Redesigning a minibinder against a HEAT repeat protein

The target is a HEAT repeat domain-containing protein from Chloroflexota.

Target sequence: MAGWPVDGLEVSPVARESVASQFWQAVSEGDDSRAEALVAQLGAEDVPSLTEQLRSTQPDIRWWAARALAQVGDARAVSGLAGALADPEVAVRAVAVRALAQLSSRCPDPVRTCLPAMAALLRDPDGLVRQAAADALALCGEDAVPLLAEILARGSAPERSRAAYALRKMACLPAAVVLYRYLDDENLLVRTHAYEGLDDLGYLENTLLLP

Starting binder sequence: SEKEGAKRRLKRAIKWLIESIKKAIKDYFGSNKDKGDDETQKRYESILNEHIKELEKYIKEEEKEE

Modelled complex:
């Protein structure tokens, strides 16, 4: 019985240590499929090292750190992911904003403090990041509604349009209550998102909503 | 090259964002026994699938620039 734990310890403590080493080896080799498969085997003990790698000089390492933290991260990762929202790489900003949203159910208070930084990405120069930010805010759920309502009321036209889009994609009653106020907005995209958001939920079927 | 590395990371990000949306759809309908009628479910799926199509356009456009 060589190498078998005696008192109900984890079946493979050595495999757990080697999982992180295998993950970074797959990353260094450009083996995306293997790196992705190994993310599922990372655990809470890997969060501090993954968080440190968000500051790597290598963009691939920063990307994979943010991707992995989306799955295994906790409150310890939130400030590092918030920093990655300013990353020079489009792909890293997009992954970081999504990763924060995925942590919102597990550590809502730390992520809530990041909502303004996430919303700032609604005016990112890259359309993928703007889209990822809108989807991330929608995934954060009702915590994001007051901020999105504020942006819809006072933001620039592109920000207002993206906030309305995020509220539509959130598909919940508090978001619909906000959108209801903008059915006659002068901005075509804001009106369109407001109308479609209410229609998606069936709130327009028995309502006479006139311009 | 730096451009090729950035394009690879962009494709990877888009693929992961798409998979995340698909998972959210699966989790929502898998955990919700009172998910309403078939029409309500189709409305939610349509919203999310439209977003997936937008992300897929980014992937195709990046591949053409290679």
């Amino acid at each position: 019985m060589a190498g078998w734990p005696v008192d109900g310890l984890e079946v493979s403590p050595v495999a757990r240590e080697s999982v992180a080493s295998q993950f970074w080896q797959a990353v260094s080799e450009g083996d995306d499929s293997r790196a992705e498969a190994l993310v599922a085997q990372l655990g809470a003990e890997d969060v501090p090292s993954l968080t440190e790698q968000l500051r790597s000089t290598q963009p691939d390492i920063r990307w994979w750190a943010a991707r992995a933290l989306a799955q295994v991260g906790d409150a310890r990762a939130v400030s590092g992911l918030a920093g990655a929202l300013a990353d020079p790489e489009v792909a890293v900003r997009a992954v970081a904003v999504r990763a924060l949203a995925q942590l919102s159910s597990r550590c809502p208070d730390p992520v809530r403090t990041c909502l303004p930084a996430m919303a700032a990405l609604l005016r990112d120069p890259d359309g993928l990041v703007r889209q990822a930010a809108a989807d991330a805010l929608a995934l954060c759920g009702e915590d994001a509604v007051p901020l999105l309502a504020e942006i819809l009321a006072r933001g620039s036209a592109p920000e207002r349009s993206r906030a309305a889009y995020a509220l539509r994609k959130m598909a919940c009653l508090p978001a619909a209550v906000v959108l209801y106020r903008y059915l006659d907005d002068e901005n075509l995209l804001v009106r369109t998102h407001a109308y479609e958001g209410l229609d998606d939920l069936g709130y327009l079927e028995n309502t006479l909503l006139l311009p | 090259s730096e451009k090729e590395g950035a394009k690879r990371r962009l494709k990877r990000a888009i693929k992961w964002l798409i998979e995340s949306i698909k998972k959210a759809i699966k989790d929502y309908f898998g955990s919700n026994k009172d998910k309403g009628d078939d029409e309500t479910q189709k409305r939610y799926e349509s919203i999310l699938n439209e977003h997936i199509k937008e992300l897929e356009k980014y992937i195709k456009e990046e591949e053409k620039e290679e």

All structures and binding effects here are computed, and only experiments could confirm them.

We begin with Arg9→Lys + Arg12→Met + Ile21→Leu in the binder's first helix, and there is reason to expect much weaker binding. In the starting design, Arg9 forms salt bridges with the target's Asp60 and Glu89, while Arg12 bridges Asp32 and Asp60 and lies against Trp63 and Trp64. Ile21 only grazes the target's Arg98. The variant has no reliable placement, so its contacts are unknown. Lost charge pairing is a plausible cause, but we cannot separate the substitutions.

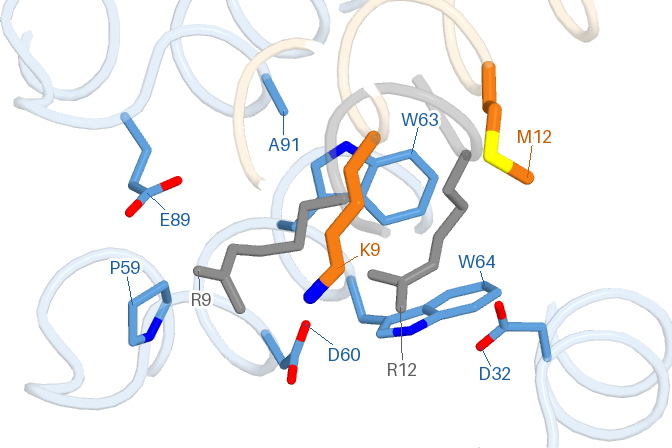
Arg9→Lys + Arg12→Met, overlaid on the earlier pose near Asp32, Asp60 and Glu89, with old side chains gray, new ones orange and target residues blue. The close-ups each come from a single predicted structure, whose polar contacts are dashed; the text follows the consensus of the predictions, so the two can differ.

With Arg9→Gln + Arg12→Phe + Arg43→Lys + Tyr58→Phe, predicted binding weakens sharply. Again, no trustworthy pose emerges. Both positive charges facing the target's Asp60 are gone, and in the binder's second helix, position 58 no longer has the hydroxyl for a hydrogen bond to the backbone of the target's Leu128. The starting design remains the current lead.

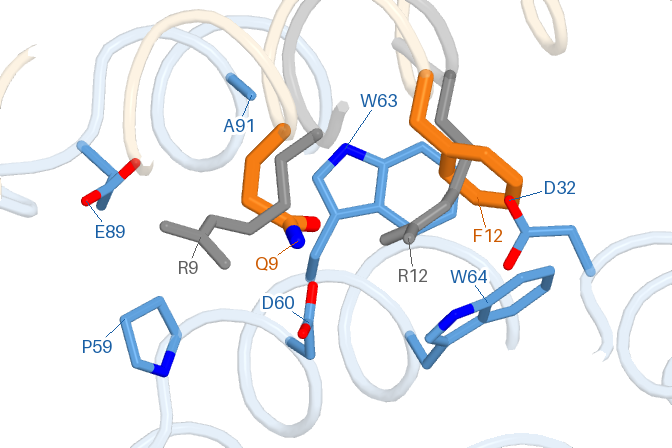
Arg9→Gln + Arg12→Phe, overlaid on the earlier pose beside the target's Asp60, Trp63 and Trp64.

The Leu55→Tyr variant is expected to gain affinity. In the second helix, leucine scarcely reaches the target's Leu128, whereas tyrosine rests against Leu128 and Gln131 and hydrogen-bonds to Asp135. A ring tipped with a hydroxyl seems to suit this partly greasy, partly polar surface. The binder's Tyr58 also picks up contact with Gly127, though Arg8 loses its salt bridge to Asp60. This becomes the current lead.

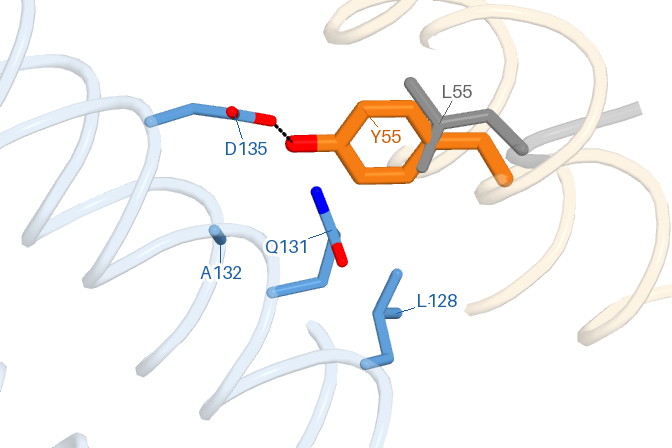
Leu55→Tyr beside the target's Leu128, Gln131 and Asp135.

The sequence containing Arg12→His + Ala13→Pro is predicted to bind far more loosely. It has no convincing pose, and we set it aside. Histidine is shorter than arginine and mostly uncharged, a poor substitute in salt bridges. Ala13 sits against the target's Trp63 and Ala91, and proline there removes a backbone hydrogen bond within the helix. Either change could be responsible.

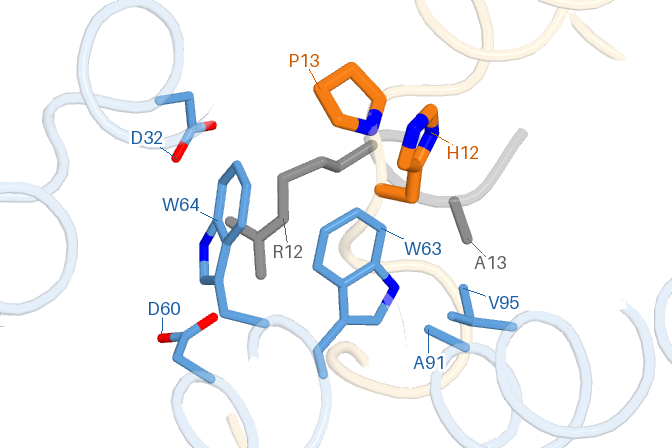
Arg12→His + Ala13→Pro, overlaid on the earlier pose near the target's Asp60, Trp63 and Ala91.

For Tyr55→Trp, the modelled interface is likely much worse than that of the current lead. Tryptophan keeps a hydrogen bond to the target's Asp135 and touches Gln131 and Ala132, but leaves Leu128. The binder's Tyr58 loses its hold on Gly127, while new contacts appear elsewhere. The larger ring may shift the helix, although the contacts hardly explain so large a drop. Tyrosine stays.

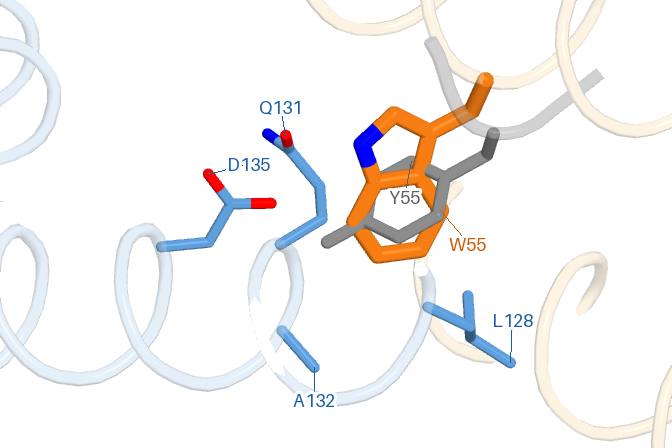
Tyr55→Trp among the target's Leu128, Gln131, Ala132 and Asp135.

There is reason to expect that Leu10→Ile + Ile21→Glu makes binding stronger. Where Ile21 only brushed the target, glutamate forms salt bridges with Arg98 and Lys169, which may outweigh the nearby negative charge of Asp135. Ile10 makes lighter contact than leucine did against the target's Val90 and Leu128. The new charge pairs are the appealing explanation, but neither substitution is tested alone. Both enter the current lead.

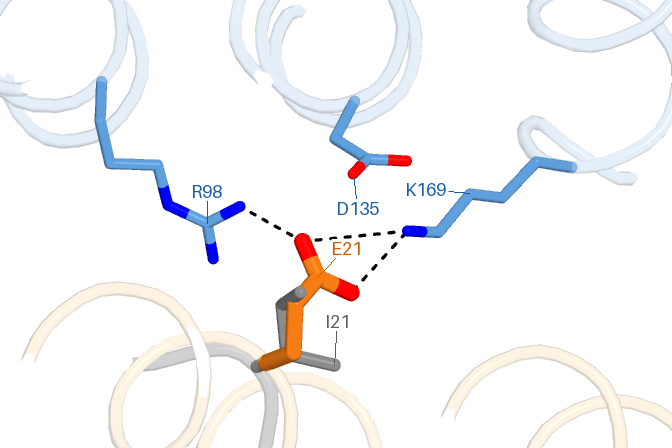
Ile21→Glu beside the target's Arg98, Asp135 and Lys169.

With Thr40→Ile + His51→Thr + Tyr58→Met, all in the second helix, computed binding improves. Position 40 stays at the fringe of the target's Asp200. Position 51 trades a hydrogen bond to Gln131 for one to Tyr165. Met58 gives up tyrosine's hydrogen bond to Asp126 and lies along Gly127, Leu128 and Gln131. The binder's Glu50 also gains a salt bridge with Arg168, so the helix may be settling into a better fit. We carry all three forward.

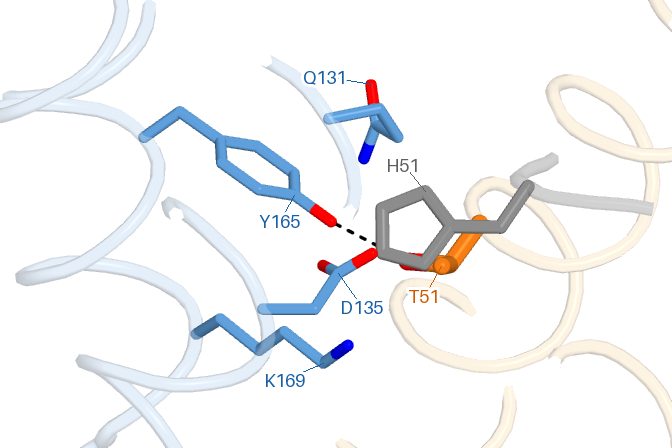
His51→Thr near the target's Gln131, Tyr165 and Lys169, with the old binder overlaid on the new pose.

The Leu17→Tyr + Leu48→Met variant is expected to lose a great deal of affinity. Leu17, in the first helix, sits against the target's Arg98 and Ala132. Tyrosine keeps those contacts and adds a hydrogen bond to the backbone of Ala94, but the binder's Ser20 loses its bonds to Arg98 and Gln102. Position 48 makes no lasting contact either way. Perhaps the ring is too bulky here, though methionine could also disturb the binder's own packing. Neither is kept.

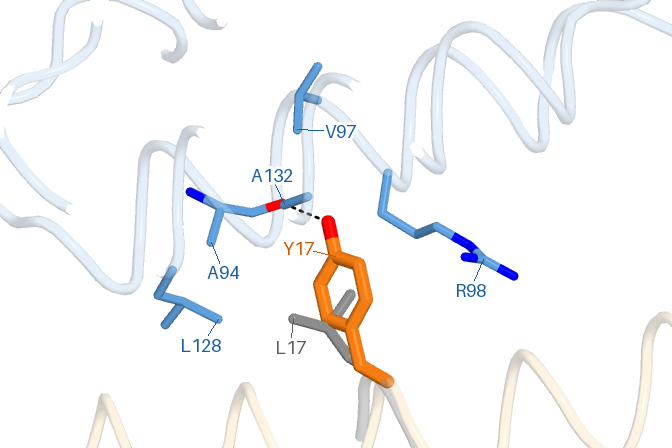
Leu17→Tyr among the target's Ala94, Arg98 and Ala132.

The sequence containing Arg9→His + Leu48→Tyr is predicted to bind about as tightly as the current lead, which stays in place. His9 still touches the target's Asp60, but both salt bridges disappear. Meanwhile, Tyr48 reaches the target's Lys169, and Thr51 gains a hydrogen bond to that same residue. Gains may be offsetting losses, but Arg9 does not appear indispensable.

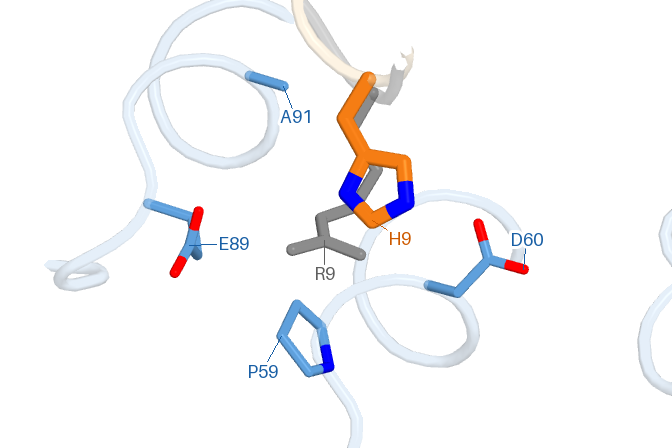
Arg9→His near the target's Pro59, Asp60 and Glu89.

For Arg9→Ala + Ala13→Pro + Glu21→Pro + Arg43→Val, the modelled interface is likely far poorer. No dependable pose is found. These substitutions remove the charges behind the salt bridges at positions 9 and 21, along with the arginine that hydrogen-bonds to the backbone of the target's Asp199 and Asp200. Two prolines may also distort the first helix. We keep the current lead.

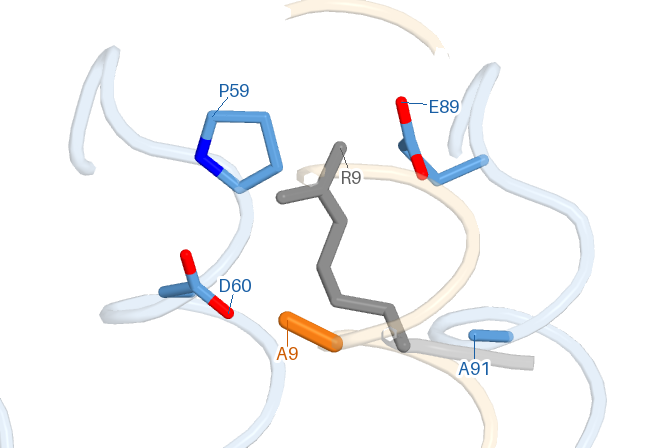
Arg9→Ala, overlaid on the earlier pose near the target's Pro59, Asp60 and Glu89.

There is reason to expect that Arg8→Lys + Arg43→Lys + Ile47→Leu makes binding neither stronger nor weaker. Position 8 loses the salt bridge to the target's Asp60 that it has in the current lead. Lys43 exchanges arginine's backbone hydrogen bonds for a salt bridge with Asp199, and Leu47 covers Arg168 and Lys169 just as isoleucine does. These conservative changes seem tolerated together, but are not adopted.

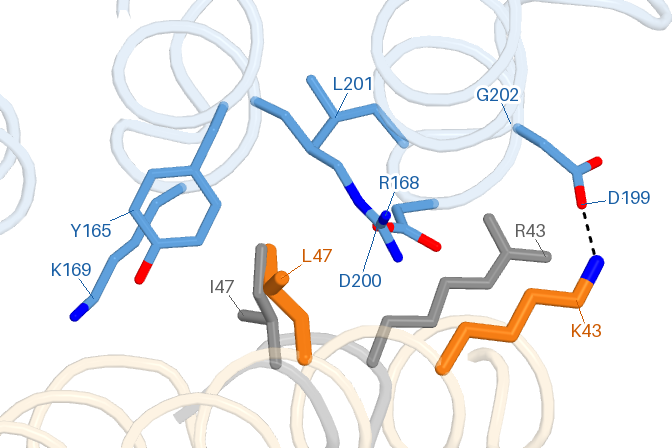
Arg43→Lys + Ile47→Leu beside the target's Arg168, Lys169, Asp199 and Asp200.

With Arg9→Lys + Arg43→Phe, predicted binding weakens. Lys9 keeps the positive charge, yet only skims the target's Asp60 and forms neither of arginine's salt bridges. Phe43 lies against Arg168, Ala171 and Asp200, but its ring cannot make the old hydrogen bonds. Since the His9 design holds up without those bridges, I suspect position 43 contributes, though that design has possible compensation from Tyr48. The current lead stands.

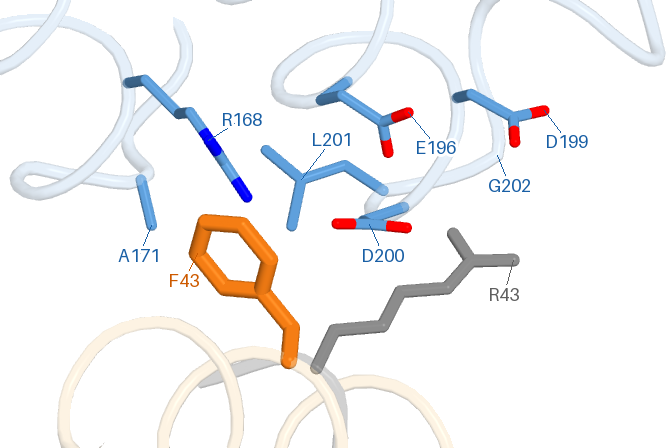
Arg43→Phe near the target's Arg168, Ala171, Asp199 and Asp200.

The Ala13→Met + Tyr44→Gln variant is expected to roughly match the affinity of the current lead. Methionine keeps alanine's contacts with the target's Trp63 and Ala91 and extends to Ala94, Val95 and Leu128. However, the binder's Ser20 loses its hydrogen bonds, Leu17 leaves Ala132, and Gln44 makes much less contact with Ala171 than tyrosine did. There seems to be room at position 13, but with no net gain, neither substitution is kept.

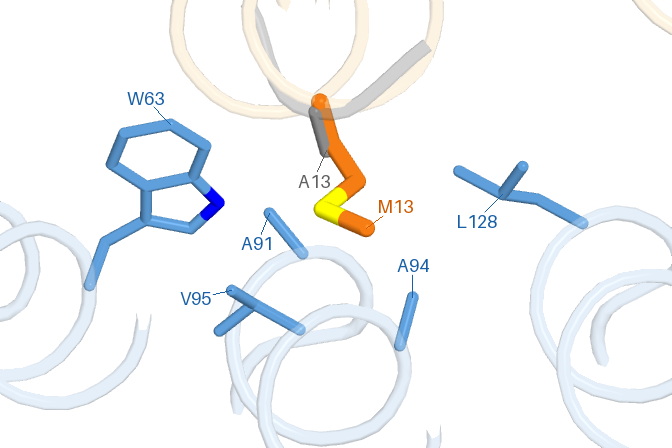
Ala13→Met among the target's Trp63, Ala91, Ala94, Val95 and Leu128.

The sequence containing Ser20→Leu + Ala24→Leu + Arg43→Lys + Ser46→Asn is predicted to bind more tightly. Leu20 replaces hydrogen bonds to the target's Arg98 and Gln102 with packing against them, and Leu24 reaches Leu139, which alanine did not. Lys43 forms a salt bridge with Asp199, while position 46 has no steady contact before or after. Because Lys43 also appears in a design with no net gain, the added nonpolar packing is the more tempting explanation, though it is unproven. All four join the current lead.

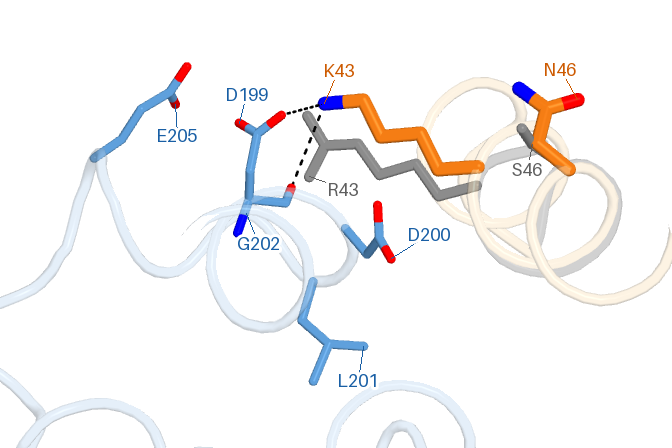
Arg43→Lys + Ser46→Asn near the target's Asp199, Asp200 and Glu205.

For Arg12→Tyr + Glu21→His + Leu48→Met + Glu50→Phe, the modelled interface is likely much worse. Tyr12 still lies against the target's Trp63 and Trp64, but loses the salt bridges to Asp32 and Asp60. His21 retains only a hydrogen bond to Lys169 in place of two salt bridges. Phe50 trades the bridge to Arg168 for contact with Tyr165, and Met48 leans on Lys169. Packing apparently cannot make up for so much lost charge pairing.

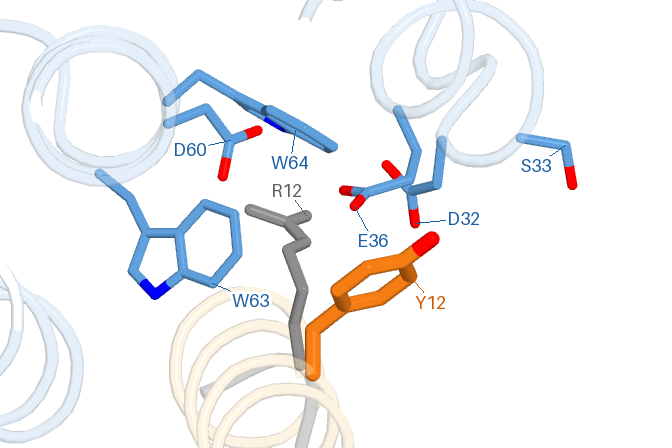
Arg12→Tyr beside the target's Asp32, Asp60, Trp63 and Trp64.

The best design overall is therefore the one that adds Ser20→Leu + Ala24→Leu + Arg43→Lys + Ser46→Asn to the earlier Leu55→Tyr, Leu10→Ile + Ile21→Glu, and Thr40→Ile + His51→Thr + Tyr58→Met. It is predicted to bind far better than the start, and its interface is modelled with confidence.

Final binder sequence: SEKEGAKRRIKRAIKWLIELEKKLIKDYFGSNKDKGDDEIQKKYENILNETIKEYEKMIKEEEKEE

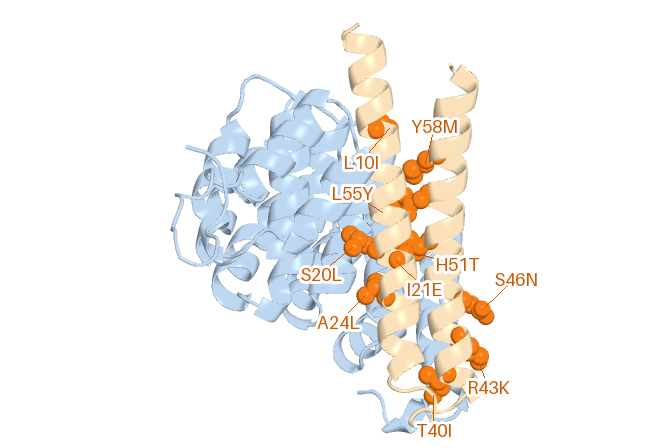
The final complex, with the target pale blue, the binder pale orange and side chains that differ from the start as orange spheres.

So what does this target want? On the binder's first helix, the predictions favor arginine at position 12, facing the target's Asp32 and Asp60. Every design that replaces it fares far worse, though always alongside other substitutions. Arg9 pairs with Asp60 and Glu89 but seems more negotiable. Glutamate at 21 suits the target's Arg98 and Lys169. Around these charges, the favored surface is nonpolar, with Ala13, Ile14, leucines at 17, 20 and 24, and Trp16, which is never varied.

On the second helix, the predictions favor a positive side chain at 43 near the target's Asp199, isoleucine or leucine at 47, and glutamate at 50 opposite Arg168. The best design also has a small hydrogen-bonding threonine at 51 and methionine at 58 against Leu128. Tyrosine at 55, which both packs and bonds to Asp135, is the only gain traced to a single substitution. The predictions argue against tryptophan there and, less directly, against tyrosine at 17, proline in the first helix, and exchanging paired charges for uncharged rings at several positions at once.